# Minibinder mutations against the glutamate mutase sigma subunit

The target is the sigma subunit of glutamate mutase from Alphaproteobacteria, possibly a single domain of it. Its binding site is a largely hydrophobic helical face bordered by polar and charged residues.

Target sequence: MVDNAALPRATGAAINKTLITGVIGSDTHIVGNRILSIALENAGFKVIALGALTPAADFIKAAIETAADAILVSSLYGLGELDCRGFREQCIEAGLDDILLYVGGNLVVGKRSWEETERTFLGMGFDRAFPPGTRTDAVIDALNCDFTTRSALVSST

Starting design, a 63-residue minibinder: SKWRRFFELLEKFQRGEGSREELEELEDLMLQLAREDPKAFDYAFAFLQVVDAFEERERRRAQ

Structure prediction before any mutation:
């Protein structure tokens, strides 16, 4: 599908990358994750969409089975800190030490600022956390940026 | 058109109106438009907000 000028596409190092999407620990509003997955497919990524009620182990298993390049976790009900705790450590234990790992959705709990929330998720080992209402084009731009950065680092050996 | 019907339903739910059948139609349109037109993503957040509001209203009615 040819994208028009409204959404970016996978470019450069991001071309042909495989992404795992899913909703961790939540059973409703899977349509938002479906919308994200469609945007990523339209951008040219291969998307493996796991759906809702997906524990960390299932994301990681899918990533291994598909040789995925990134995992994009959605959390929609304010339990993201609890559900995502230990995610990076589980990736490392499974041999996915440096897999690109994003989190987004309704991540802010109570009266916390976005800055505090972001620090929490980055401190857990996520490469990026996205505030509520983040547009899909921002996620695609981040993927292009981060795959480019990682390609440059690998080639410096 | 799909866009005309989408906005018609979205505005209805933003007013706190609409049936479950109409919400299912709105969801179907949202996904169809997302496949066809990048502009659909400008409305994804508004769509999810009306879904959340509708489900909350239905839960309160059931109590």
């Amino acid at each position: 599908m040819v994208d028009n000028a409204a959404l970016p596409r996978a470019t450069g190092a991001a071309i042909n990358k495989t992404l795992i999407t899913g909703v961790i620990g939540s059973d409703t509003h899977i349509v938002g994750n479906r919308i994200l997955s469609i945007a990523l497919e339209n951008a040219g990524f291969k998307v493996i969409a796991l759906g809702a009620l997906t524990p960390a182990a299932d994301f990681i298993k899918a990533a291994i089975e598909t040789a995925a390049d990134a995992i994009l976790v959605s959390s929609l009900y304010g339990l993201g800190e609890l559900d995502c705790r230990g995610f990076r450590e589980q990736c490392i234990e499974a041999g996915l030490d440096d897999i690109l790992l994003y989190v987004g959705g309704n991540l802010v709990v109570g009266k916390r600022s976005w800055e505090e929330t972001e620090r929490t998720f980055l401190g857990m080992g996520f490469d990026r956390a996205f505030p509520p209402g983040t547009r899909t084009d921002a996620v695609i731009d981040a993927l292009n940026c981060d795959f480019t950065t990682r390609s440059a680092l690998v080639s410096s050996t | 058109s799909k866009w005309r019907r989408f906005f018609e339903l979205l505005e209805k739910f933003q007013r706190g109106e609409g049936s479950r059948e109409e919400l299912e139609e709105l969801e179907d349109l949202m996904l169809q438009l997302a496949r066809e037109d990048p502009k659909a993503f400008d409305y994804a957040f508004a769509f999810l907000q009306v879904v959340d509001a509708f489900e909350e209203r239905e839960r309160r009615r059931a109590q």

Target V31, G32, R34, I35, I38, E41 and N42 form the helical face, with A5, L7, H29 and G133 to T136 around it. The binder presents its second and third helices to this site. All structures and outcomes here come from predictions rather than measurements. Each variant is built on, and compared with, the best design so far, called the working design.

## M30L + R35K + D42E + F45S

The M30L + R35K + D42E + F45S mutant looks like a large step backward in predicted binding. It has no reliable placement on the target. In the working design, binder M30, R35 and F45 rest on target I35, I38 and G133, respectively, while binder D42 forms a salt bridge with target R135. Both charge-preserving swaps alter reach, and serine removes hydrophobic surface, so several causes are possible.

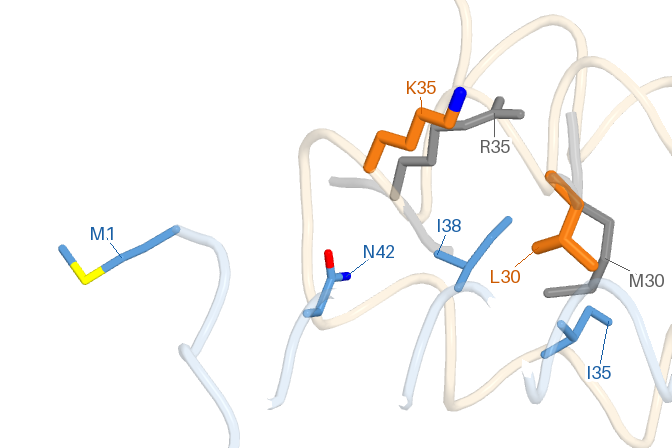
R35K and M30L near target I35, I38 and N42, with old side chains gray, new ones orange and target residues blue. Throughout, dashed lines are the polar contacts of just the one model drawn; the description keeps to bonds found in a majority of the models.

## E27R + D42H + E55G

After E27R + D42H + E55G, the binder is predicted to hold the target far more loosely than the working design does, and its position is uncertain. Binder E27 lies against target V31, where arginine could bring positive charge near target R34. Histidine gives up the acid that pairs with target R135. Binder E55 only grazes target H29, but glycine may loosen its helix.

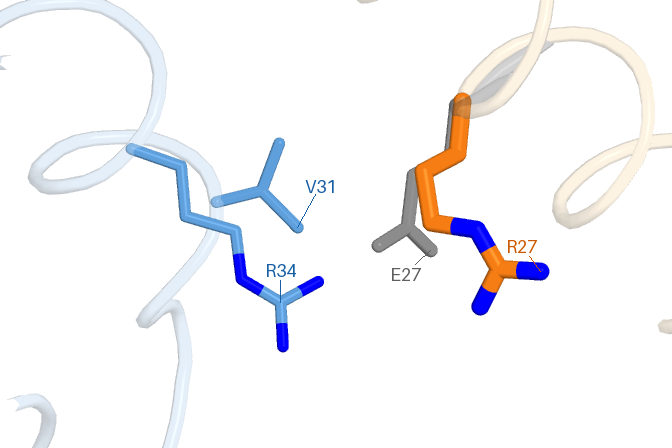
E27R, laid onto the earlier design's pose, near target V31 and R34.

## E27Q + F41E + L48A + E55M

For E27Q + F41E + L48A + E55M, the predicted verdict is an impaired binder. No dependable complex emerges. Binder F41 sits among target L7, I35, I38 and A39, nonpolar surroundings that would poorly accommodate glutamate. Alanine also shortens the binder side chain covering target G32. Either could matter, as could the changes beside target V31 and H29.

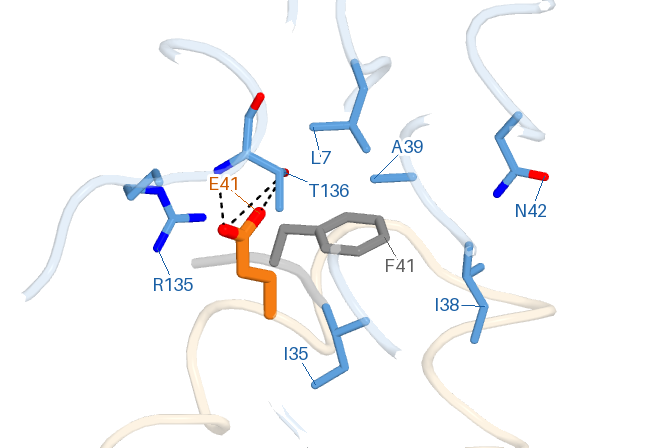
F41E with target L7, I35, I38 and A39.

## D42P + F45M + L48I + D52N

Under D42P + F45M + L48I + D52N, the modelled interface becomes much weaker. The binder's placement is unresolved. Proline removes the salt bridge to target R135 and may distort the third helix. Methionine and isoleucine reshape the surfaces facing target G133 and G32, while binder D52 has no lasting contact to lose.

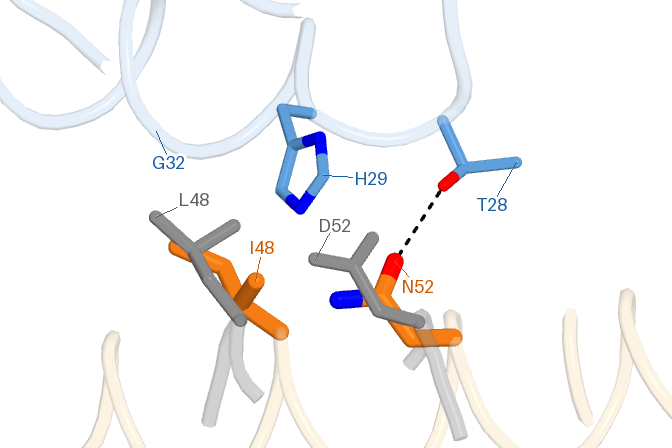
L48I and D52N near target T28, H29 and G32.

## A34V + F41L + A44M + F45Y

The A34V + F41L + A44M + F45Y variant's affinity is estimated to be lower than that of the working design. Without a trustworthy pose, its new contacts are unknown. Binder A34 and A44 fit against target I38 and I35, so larger residues could crowd this face while the replacements for both phenylalanines change the neighboring fit.

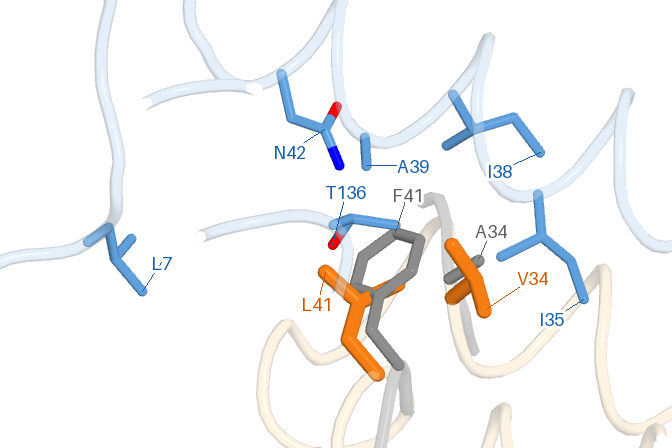
F41L and A34V with target L7, I35, I38 and N42.

## E27Q + M30R + L48Q

The binder bearing E27Q + M30R + L48Q is expected to stick far worse than the working design. It finds no convincing position. The original residues cover target V31, I35 and G32, respectively. Arginine and glutamine in place of binder M30 and L48 probably bring polar groups to a surface with little to offer them.

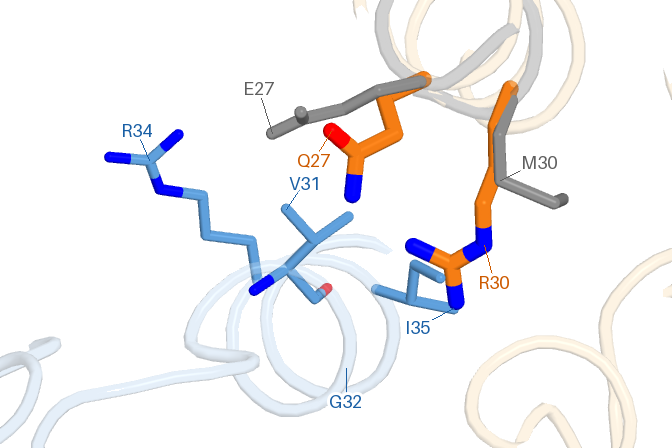
E27Q and M30R, laid onto the earlier design's pose, near target V31, G32, R34 and I35.

## A34F + P38V + F41L + D52N

In the prediction, A34F + P38V + F41L + D52N looks like a major setback. The bound arrangement is unclear. Binder A34 touches target I38 and makes a backbone hydrogen bond to target N42, and a rigid ring may not fit there. Binder P38 only brushes target A6, but replacing it could alter the start of the third helix.

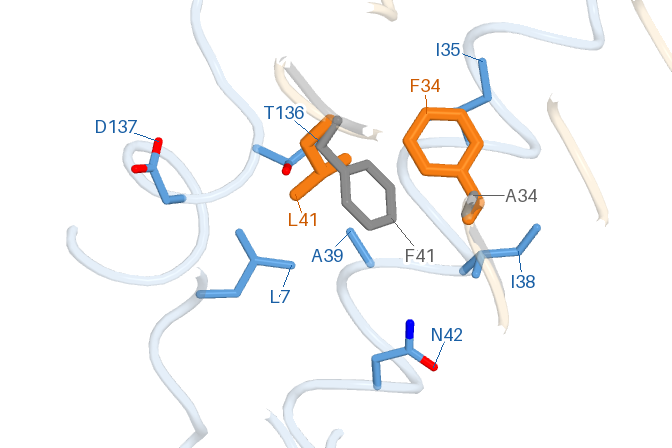
F41L and A34F, laid onto the earlier design's pose, near target L7, I35, I38 and N42.

## L31M + R35K + F41Y + L48I

With L31M + R35K + F41Y + L48I, the computed hold on the target is much looser than the working design's. No pose is well supported. The swaps are conservative, yet all affect contacts, including binder L31's with target V31 and R34. Tyrosine adds a hydroxyl in the nonpolar patch around target I35, though its effect cannot be separated from the others.

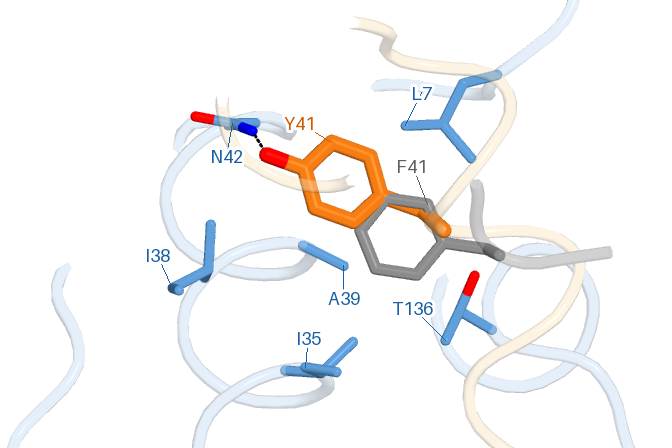
F41Y with target L7, I35, I38 and A39.

## E8Q + E11P + K39R

The computed verdict on E8Q + E11P + K39R is an improved binder. Binder positions 8 and 11, in the first helix, stay clear of the target, and R39 gains only a faint touch on target N4. These contacts do not explain the gain, though a shift in charge or helix shape might. All three mutations enter the working design.

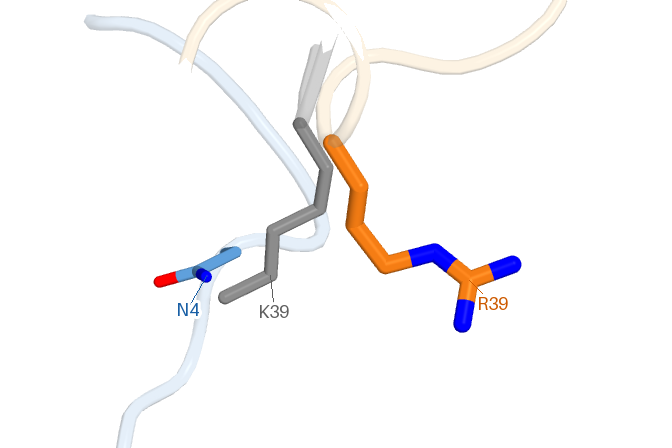
K39R near target N4.

## F41Q + F45T + D52H + E55S

Under F41Q + F45T + D52H + E55S, the interface is predicted to weaken sharply. Binder Q41 keeps target L7 and packs against and hydrogen-bonds to target T136, but leaves I35, I38 and A39. Binder T45 only skims target G133. Serine loses the hydrogen bond that binder E55 now makes to target H29, which binder H52 hardly reaches. The salt bridge between binder R35 and target E41 also disappears. The new hydrogen bond apparently cannot offset these scattered losses.

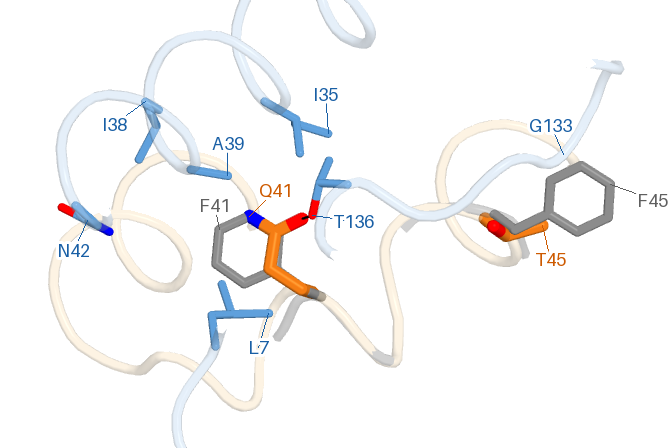
F41Q and F45T with target L7, I35, I38, G133 and T136.

## R39K + F41Y + L48Q

Estimated affinity for R39K + F41Y + L48Q is far below that of the working design. The model cannot place this variant with confidence. Reverting binder R39 affects only a marginal contact with target N4. Polar groups facing target I35 and G32 seem the likelier cause.

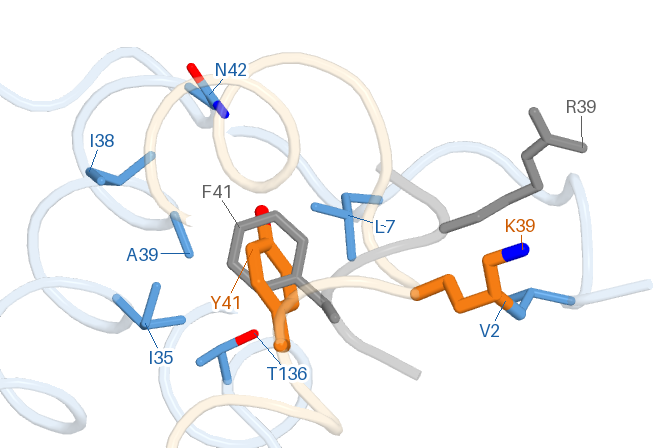
F41Y and R39K with target V2, L7, I35 and I38.

## A34L + F41A + F45V + A46P

The binder bearing A34L + F41A + F45V + A46P is predicted to stick better than the working design. Binder L34 reaches target I35 as well as I38 and keeps the backbone hydrogen bond to target N42. Binder A41 gives up the ring's packing and just grazes target T136. Binder V45 rests on target R135 instead of G133, while P46 makes no stable contact.

The ring at binder position 41 is therefore dispensable in this combination. Leucine may fill some of the space that alanine frees, although neither mutation is tested alone. All four are carried forward.

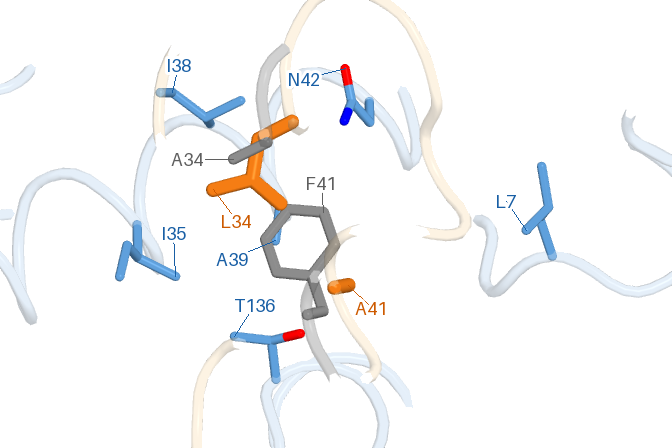
F41A and A34L with target L7, I35, I38 and N42.

## L31Y + R35K + P38F + R39K

The L31Y + R35K + P38F + R39K mutant looks like a large step backward in modelled binding. It lacks a credible pose. In the working design, binder L31 contacts target R34 and I38, and binder P38 contacts target L7, so aromatic replacements may be too bulky. The lysines could also disturb binder R35's salt bridge with target E41 and binder R39's hydrogen bond to the backbone of target D3.

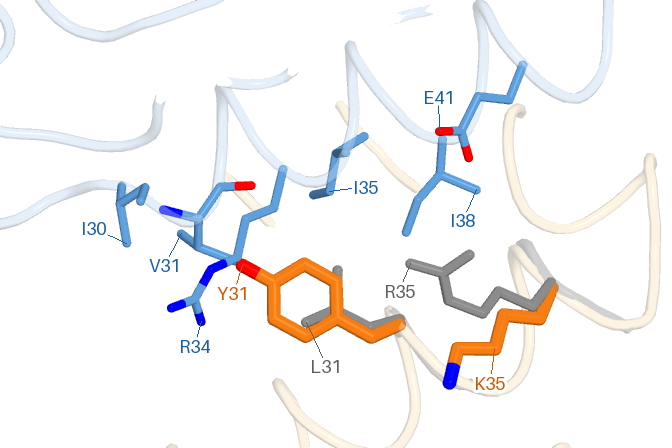
L31Y and R35K, laid onto the earlier design's pose, near target V31, R34, I38 and E41.

## S19N + E21A + F47M + V50A

After S19N + E21A + F47M + V50A, the binder is predicted to hold the target more tightly than the working design does. Binder loop position 19 and helical positions 21 and 50 make no persistent contact before or after. Binder M47 touches target V31 and I35 more lightly than phenylalanine does, while binder L31 gains packing on target I35. Less bulk may let the helices settle differently, but no single mutation can be credited. All four join the working design.

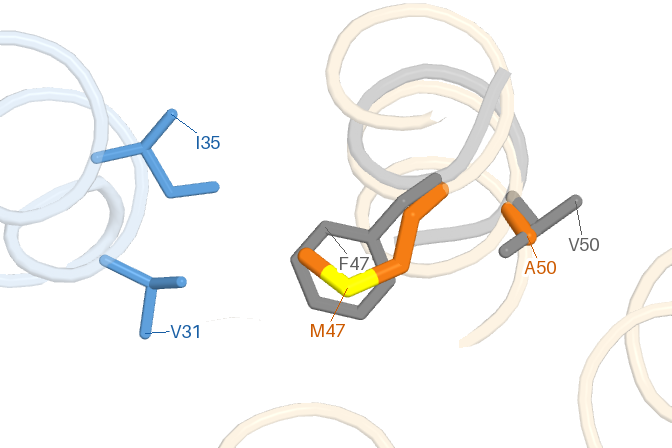
F47M and V50A near target V31 and I35.

## L34G + R35Y + R39L + D42E

For L34G + R35Y + R39L + D42E, the prediction is a severely impaired binder. Where it would sit is uncertain. Glycine removes the side chain covering target I35 and I38, tyrosine cannot form a salt bridge with target E41, and glutamate changes the reach toward target R135. These probably outweigh replacing binder R39, which now only brushes target A5 and L7.

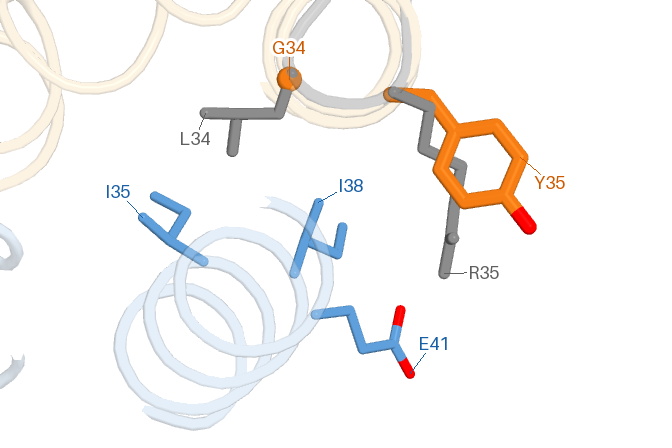
R35Y and L34G, laid onto the earlier design's pose, near target I35, I38 and E41.

## E27W + D42E + V45D + L48D

Under E27W + D42E + V45D + L48D, the computed interface becomes far weaker. No reliable bound structure results. Binder V45 now lies against target G133 and R135, and binder L48 against target G32 and I35. Burying aspartate at the latter spot is likely costly. Tryptophan may also crowd target V31, and the extra acid near target R135 brings no evident rescue.

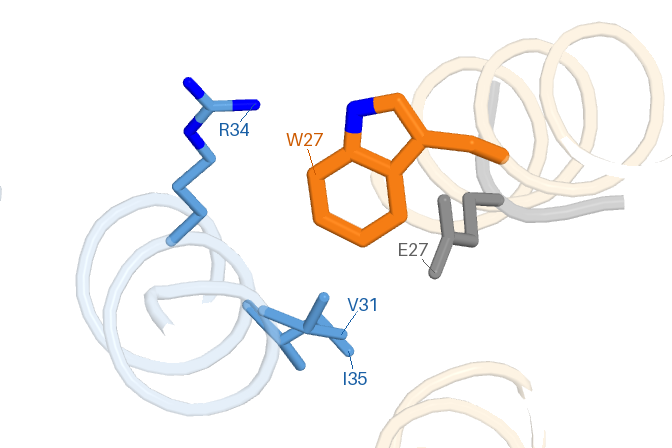
E27W near target V31, R34 and I35.

## L48R + D52N + R59E

The L48R + D52N + R59E variant's affinity is estimated to be much lower than the working design's. Its placement is again doubtful. Binder D52 scarcely meets target H29, and binder R59 has no regular contact. Suspicion therefore falls on the long, charged arginine replacing leucine against target G32 and I35.

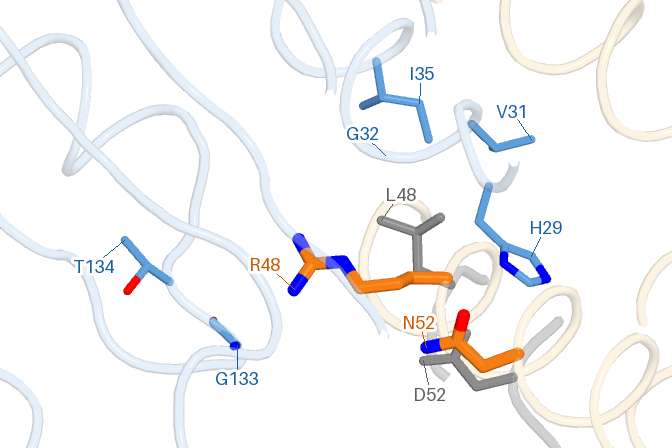
L48R and D52N with target H29, G32, I35 and G133.

## Q32S + L34V + V45I + M47F

The binder bearing Q32S + L34V + V45I + M47F is expected to stick much worse than the working design. Binder V34 keeps target I38 and the hydrogen bond to N42 but no longer reaches I35. Binder I45 retains target G133 and loses R135, while binder P38 loses target N42. Binder position 32 remains out of contact. Restoring binder F47 renews packing on target V31 and I35, apparently without making up for the losses.

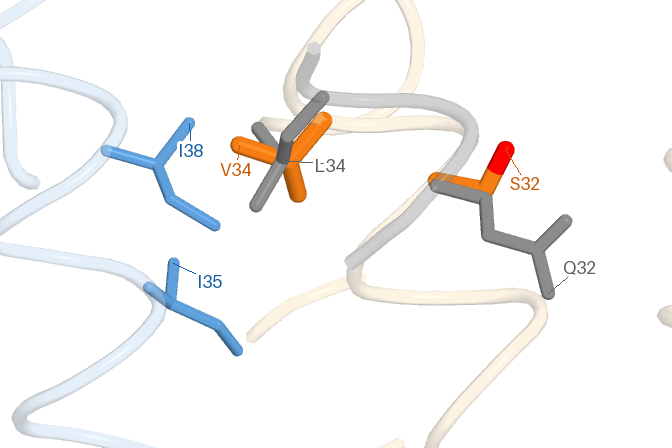
L34V and Q32S near target I35 and I38.

## E27K + L31I + P38A

The E27K + L31I + P38A mutant looks like a step backward in predicted binding. Packing largely survives: binder K27 stays on target V31, binder I31 adds V31 to target R34, I35 and I38, and binder A38 keeps target L7 and N42. However, binder R35 now lies close to target R34. Repulsion between these arginines, perhaps worsened by swapping an acid for lysine nearby, is a plausible cause.

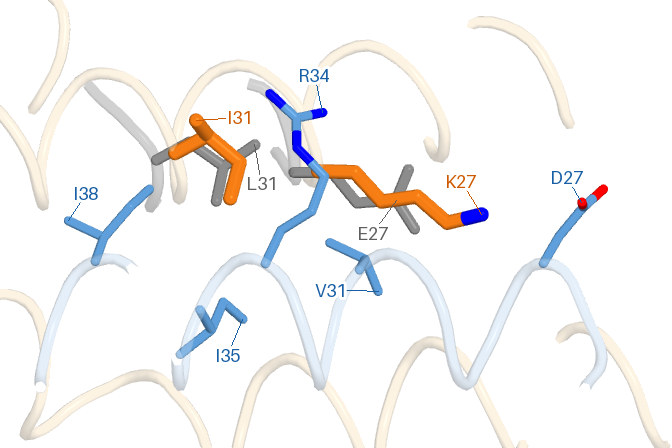
L31I and E27K with target D27, V31, R34, I35 and I38.

## The overall best design

The best design combines E8Q + E11P + K39R, A34L + F41A + F45V + A46P and S19N + E21A + F47M + V50A. It is predicted to bind far better than the starting design, with a confidently modelled interface.

Final sequence: SKWRRFFQLLPKFQRGEGNRAELEELEDLMLQLLREDPRAADYAVPMLQAVDAFEERERRRAQ

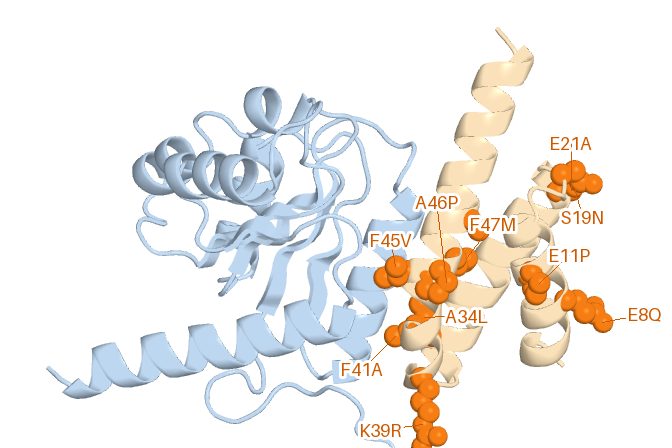
The final complex, with the target pale blue, the binder pale orange and side chains that differ from the start as orange spheres.

## What the predictions favor

The predictions favor nonpolar, mostly aliphatic coverage of target I35 and I38. Binder M30, L31, L34, A44 and L48 supply it, with L48 also covering target G32, whose lack of a side chain allows close approach. Binder L34 adds a backbone hydrogen bond to target N42. At the edges, compact binder P38 meets target L7 and N42, and binder V45 meets target G133 and R135. Alanine at binder position 41 and methionine at 47 accompany gains, so aromatic rings are not required there.

Around this core, the favored charges are binder R35 opposite target E41, binder D42 opposite target R135, and binder E27 against target V31. Every variant that replaces one of these, or binder L48, fares worse in the predictions, even when the swap is conservative. Because mutations always come in groups, these are preferences rather than proven individual requirements.

The predictions argue against polar or charged residues at binder positions 30 and 48, aromatic rings at 31, 34 and 38, and added positive charge near target R34.